# Side-chain replacements in a nanobody against a Paenibacillus RidA family protein

The binder covers one face of a helix and a neighbouring loop on a RidA family protein from Paenibacillus. This surface mixes aliphatic side chains with charged and polar ones.

Target sequence: MNIKRQSYGTEEIPFSPFSESDSHLFVSGQGGNDPLTGEINIGDLESQTINTVKNIEIILGQRGLTLKDVVKVNIFLTNRQHYAQFNQIYSLLFPRPYPARTLIYCDLNFDLLVEIDVIAKLKPV

Starting nanobody (VHH) sequence: QVQLVESGGGVVQPGRSLRLSCAASGFISNVLDVGWYRQAPGKQRELVASIIVVSGSTNYADSVKGRFTISRDNSKNTMYLQMNSLKPEDTAVYYCATLIDEDDLITTYWGQGTQVTVSS

Numbering is sequential along each chain and follows no antibody scheme. Initially, the binder's CDR2 lies along target helix residues Lys54, Glu57, Ile58 and Gly61, while CDR1 and CDR3 both reach target Leu36 and Ile58. Framework residues meet the target loop around Asp34 and Thr37.

All structures and outcomes are computed, with a score of the predicted interface standing in for measurement. Each design is built from and compared with the baseline, the best design so far. Replacements are always in the binder.

## 1. Val34 to Thr, Leu105 to Asp, Tyr109 to Ser

Val34 in CDR1 grazes target Leu36, while Leu105 and Tyr109 in CDR3 make no consistent target contact. The design scores above the start and becomes the baseline. Of the new residues, only Asp105 reaches the target, brushing Lys4. Charge attraction may help, but contacts this sparse cannot assign the gain to any one replacement.

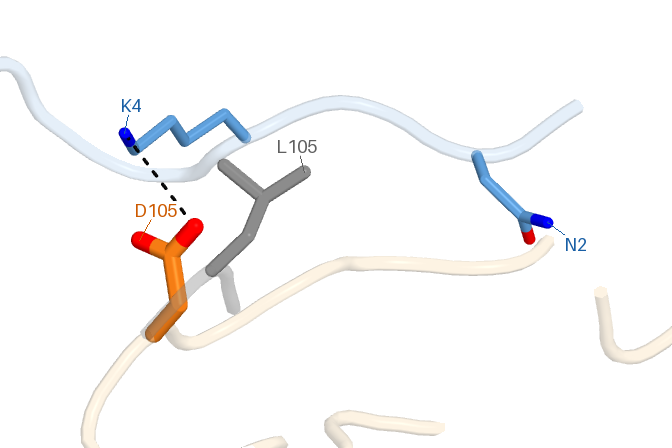
Leu105 to Asp near target Asn2 and Lys4, with the old side chain gray, the new one orange and target residues blue. These views use one predicted model apiece and draw its polar contacts as dashes; the description keeps to bonds found in a majority of the models.

## 2. Leu32 to Val, Ile106 to Tyr, Thr108 to Gln

Leu32 in CDR1 rests against target Ile58, Gly61 and Gln62. In CDR3, Ile106 meets target Gln62 and Thr108 skims target Leu36. The design ranks far worse, and its placement is uncertain. A shorter side chain at 32 or extra bulk at 106 and 108 could each spoil the fit.

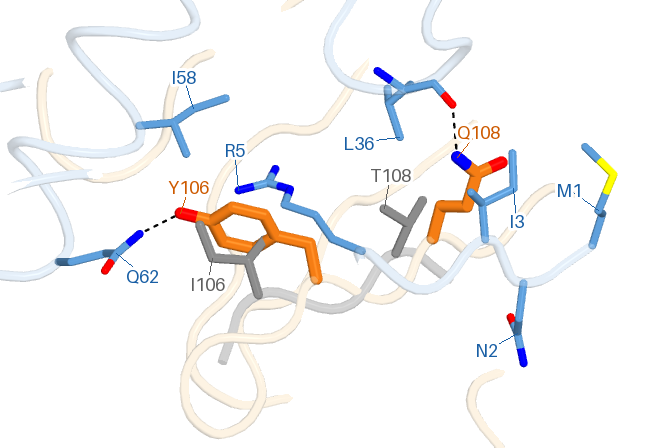
Ile106 to Tyr and Thr108 to Gln, with target residues including Leu36, Ile58 and Gln62.

## 3. Ile52 to His

Ile52 in CDR2 lies against target Lys54, Glu57 and Ile58. The predicted effect is strongly negative, and no reliable binding mode emerges. A flat, polar imidazole probably matches the nonpolar portions of these helix side chains less well than isoleucine does.

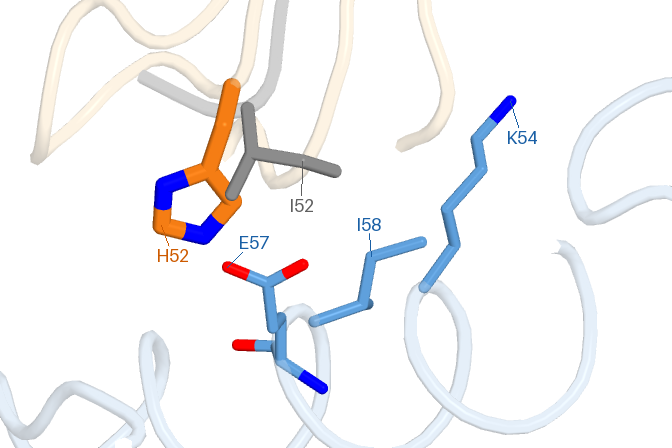
Ile52 to His, overlaid on the baseline pose beside target Lys54, Glu57 and Ile58.

## 4. Leu32 to Asp, Val54 to Leu, Leu99 to Tyr

Leu32 covers target Ile58, Gly61 and Gln62, Val54 in CDR2 meets target Gly61, and Leu99 in CDR3 bridges target Leu36 and Ile58. This combination scores far below the baseline. Its geometry is unresolved, though burying a carboxylate at 32 or crowding a ring into 99 would plausibly be costly.

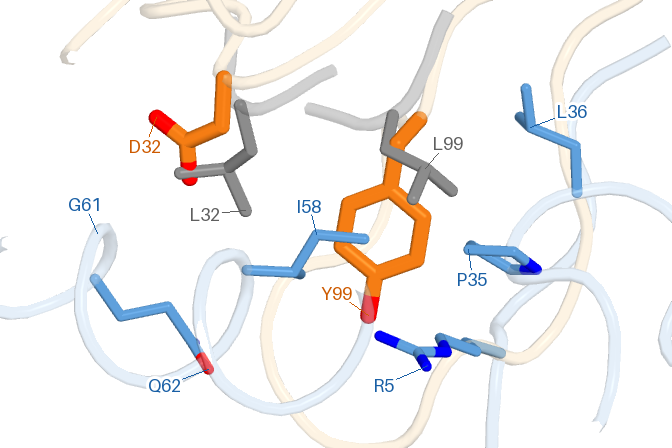
Leu99 to Tyr and Leu32 to Asp on the baseline pose, near target Leu36, Ile58, Gly61 and Gln62.

## 5. Thr108 to Ser

Thr108 makes only glancing contact with target Leu36. The design ranks far better and becomes the baseline. Ser108 touches that leucine just as lightly, but other contacts change: binder Val54 gains target Gly64, binder Asp101 hydrogen-bonds to target Gln62, and binder Ser55 loses its hydrogen bond to target Glu57. Removing a methyl group may let the loops settle differently, since the local contact does not explain the gain.

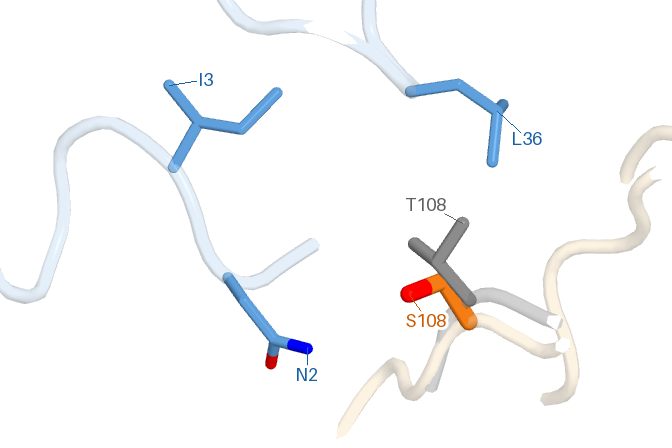
Thr108 to Ser with target Asn2, Ile3 and Leu36.

## 6. Ser57 to Asn, Asp104 to Ile, Ile106 to Thr

Ser57 in CDR2 brushes target Glu57, and Ile106 leans on target Gln62. Asp104 in CDR3 contacts target Phe18, makes a backbone hydrogen bond to Gln62 and forms a salt bridge with target Arg63. The design is far inferior by the score and cannot be placed reliably. Isoleucine cannot keep the salt bridge, although the other replacements may share the cost.

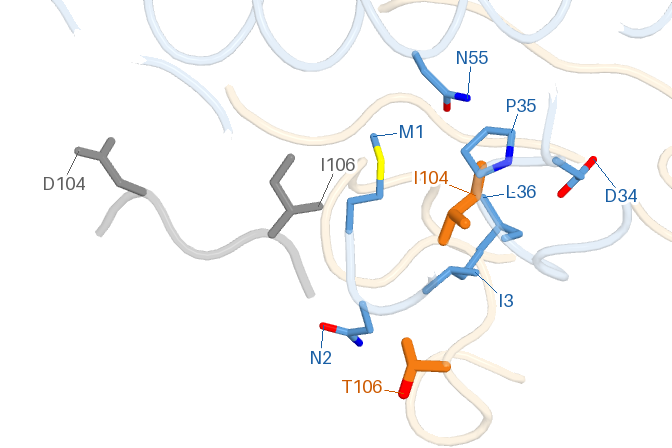
Asp104 to Ile and Ile106 to Thr on the baseline pose, with target residues including Met1, Asn2, Asp34 and Leu36.

## 7. Leu32 to Gln

Leu32 spans target Ile58, Gly61 and Gln62. The replacement has a large negative predicted effect. Gln32 contacts Gln62 and hydrogen-bonds to its backbone, but leaves Ile58 and Gly61. Binder Asp33 loses a salt bridge with target Lys54, while binder Ser55 and Ser57 gain hydrogen bonds to target Glu57. The added bonds apparently cannot repay the lost nonpolar packing and ion pair.

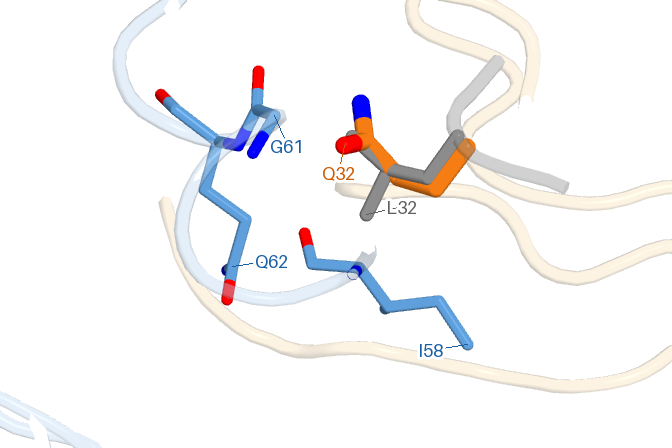
Leu32 to Gln beside target Ile58, Gly61 and Gln62.

## 8. Ile106 to Gln

Ile106 sits against target Gln62. With glutamine here, the design ranks far worse and has no dependable pose. The branched hydrocarbon may be needed to cover this edge of the helix or to shape CDR3.

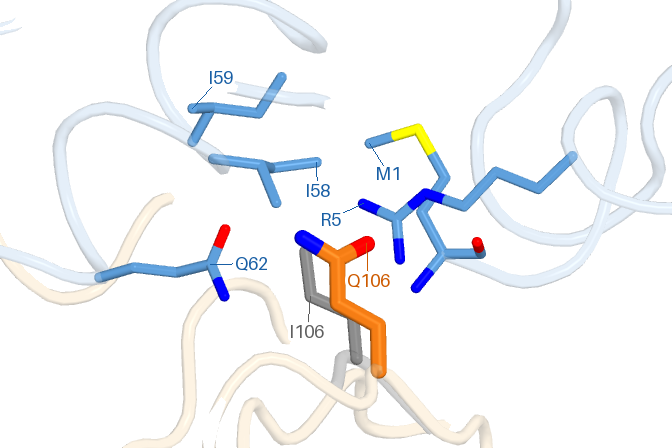
Ile106 to Gln on the baseline pose, near target Arg5, Ile58, Ile59 and Gln62.

## 9. Asp104 to Ser

Asp104 engages target Phe18, Gln62 and Arg63. The design scores far below the baseline. Ser104 keeps the backbone hydrogen bond to Gln62 but loses the Arg63 salt bridge and the Phe18 contact. New contacts from binder Ser55 to target Glu57 and binder Ile106 to target Arg5 do not compensate, which suggests that the aspartate side chain is an anchor.

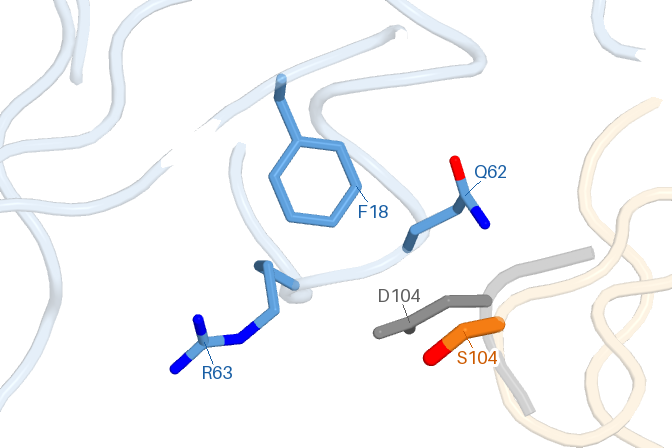
Asp104 to Ser with target Phe18, Gln62 and Arg63.

## 10. Leu32 to Asp, Asn59 to Asp, Leu99 to Phe

Leu32 and Leu99 share target Ile58, with the former also on target Gly61 and Gln62 and the latter on target Leu36. Asn59 in CDR2 just reaches target Ile50. The predicted effect is strongly negative, with no trustworthy pose. As in design 4, charge at 32 and a ring at 99 arrive together, so either could be responsible, as could Asp59.

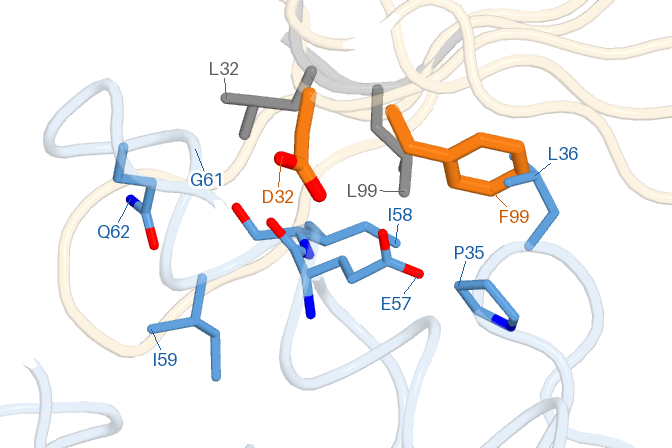
Leu32 to Asp and Leu99 to Phe on the baseline pose, near target Pro35, Leu36, Ile58 and Gln62.

## 11. Leu32 to Ile, Val54 to Leu, Ser108 to Lys

Leu32 contacts target Ile58, Gly61 and Gln62, Val54 lies over target Gly61 and Gly64, and Ser108 grazes target Leu36. The design ranks far worse. Leu54 reaches target Gly64, Leu65 and Thr66, and Lys108 lies along Leu36 and hydrogen-bonds to its backbone. However, Ile32 retains only Ile58, which binder Ile52 no longer meets. Reduced coverage of the helix may outweigh the peripheral gains.

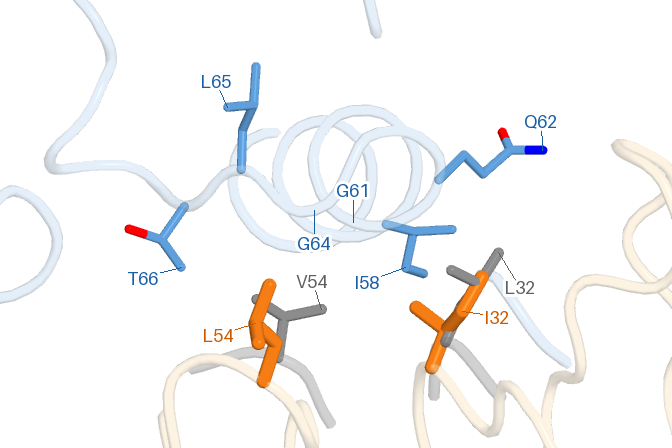
Val54 to Leu and Leu32 to Ile, with target residues including Ile58, Gln62, Gly64 and Thr66.

## 12. Ser55 to Leu

Ser55 in CDR2 rests on target Thr66. By the score, this design is far inferior. The binder shifts, leaving Leu55 in faint contact with target Glu57. Binder Leu32 loses target Gly61 and Gln62, and binder Asp33 loses target Ile58. Leucine is probably too large for the space that serine occupies.

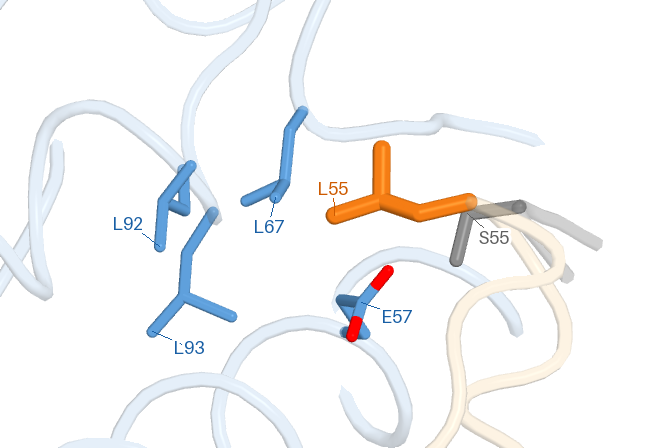
Ser55 to Leu, with the baseline binder overlaid on the variant's pose near target Glu57, Leu67, Leu92 and Leu93.

## 13. Leu99 to Trp

Leu99 sits between target Leu36 and Ile58. Tryptophan scores far below it and leaves the binder's position uncertain. Together with the tyrosine and phenylalanine designs, which carry other replacements, this suggests a hydrophobic site with little room for a ring.

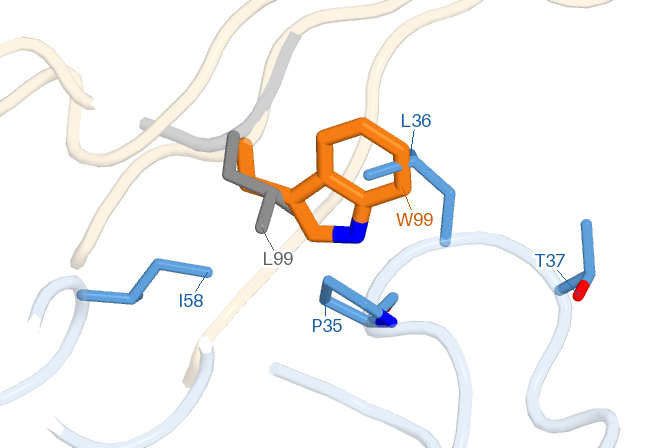
Leu99 to Trp on the baseline pose, beside target Pro35, Leu36, Thr37 and Ile58.

## 14. Asp33 to Tyr

Asp33 in CDR1 forms a salt bridge with target Lys54 and touches target Ile58. The predicted effect is positive, and Tyr33 joins the baseline. It contacts target Pro35, Leu36, Lys54 and Ile58 and hydrogen-bonds to Lys54. Binder Asn59 also gains packing and a hydrogen bond with that lysine, while binder Ile52 loses Ile58. The ring likely offsets the lost salt bridge by spanning loop and helix while still giving the lysine a polar partner.

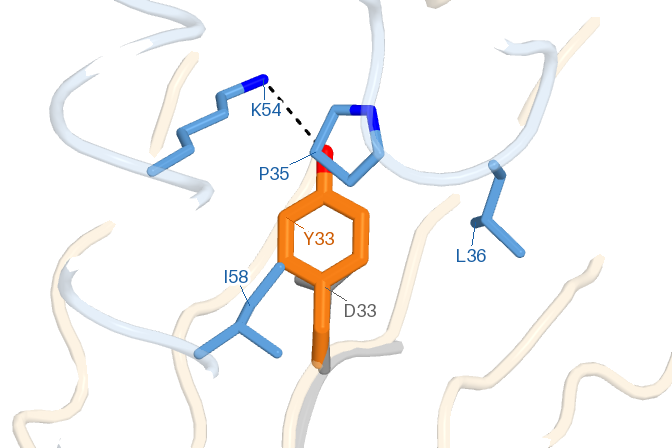
Asp33 to Tyr with target Pro35, Leu36, Lys54 and Ile58.

## 15. Val54 to Thr, Ala97 to Phe, Asp105 to Tyr

Val54 lies against target Gly64 and Thr66. In CDR3, Ala97 meets target Leu36 and Asp105 skims target Gln62. The design ranks far worse than the baseline and yields no reliable complex. Phenylalanine may crowd Leu36, but its effect cannot be separated from those of the other replacements.

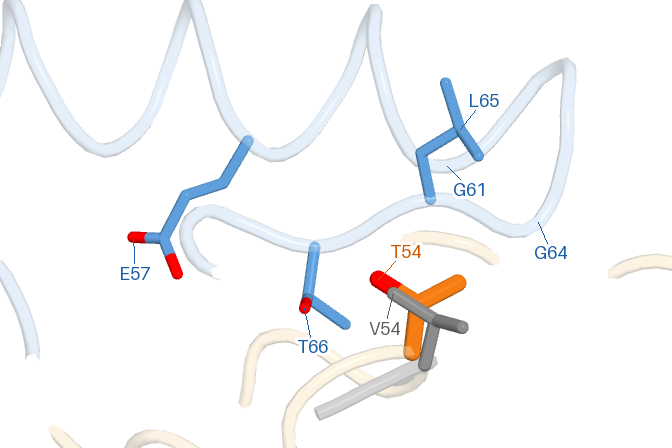
Val54 to Thr on the baseline pose, near target Gly61, Gly64, Leu65 and Thr66.

## The best design and what the predictions favor

Design 14 ranks highest, far above the start. It carries Asp33 to Tyr, Val34 to Thr, Leu105 to Asp, Thr108 to Ser and Tyr109 to Ser, and its interface is predicted with confidence.

Final sequence: QVQLVESGGGVVQPGRSLRLSCAASGFISNVLYTGWYRQAPGKQRELVASIIVVSGSTNYADSVKGRFTISRDNSKNTMYLQMNSLKPEDTAVYYCATLIDEDDDITSSWGQGTQVTVSS

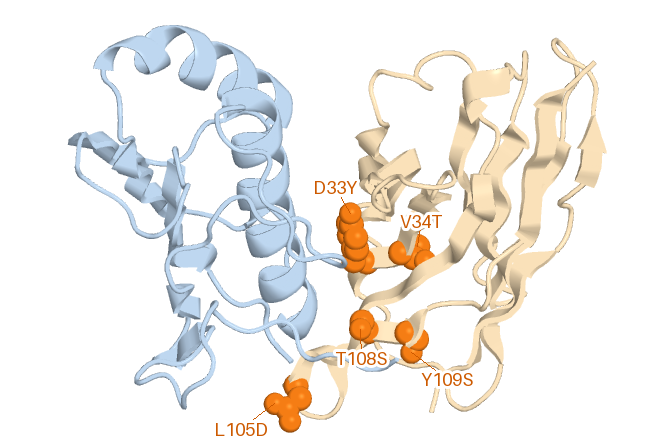
The final complex, with the target pale blue, the binder pale orange and side chains that differ from the start as orange spheres.

The predictions favor closely fitted nonpolar cover over target Leu36 and Ile58, supplied by binder Leu32, Leu99 and the ring of Tyr33. Binder Ile52 and Ile106 add aliphatic contact along the helix. Framework Tyr37 and Trp110 meet the target loop, though neither is varied here.

Around this core, the favored design gives target Lys54 hydrogen bonds from binder Tyr33, Ser50 and Asn59. It engages target Gln62 through binder Asp101 and the backbone at 104, and target Arg63 through the Asp104 carboxylate.

On the binder, the predictions favor small serines at 55 and 108. They argue against polar replacements at 32, 52 and 106, large rings at 99, loss of the acid at 104, and extra hydrogen bonds gained at the expense of packing on the helix.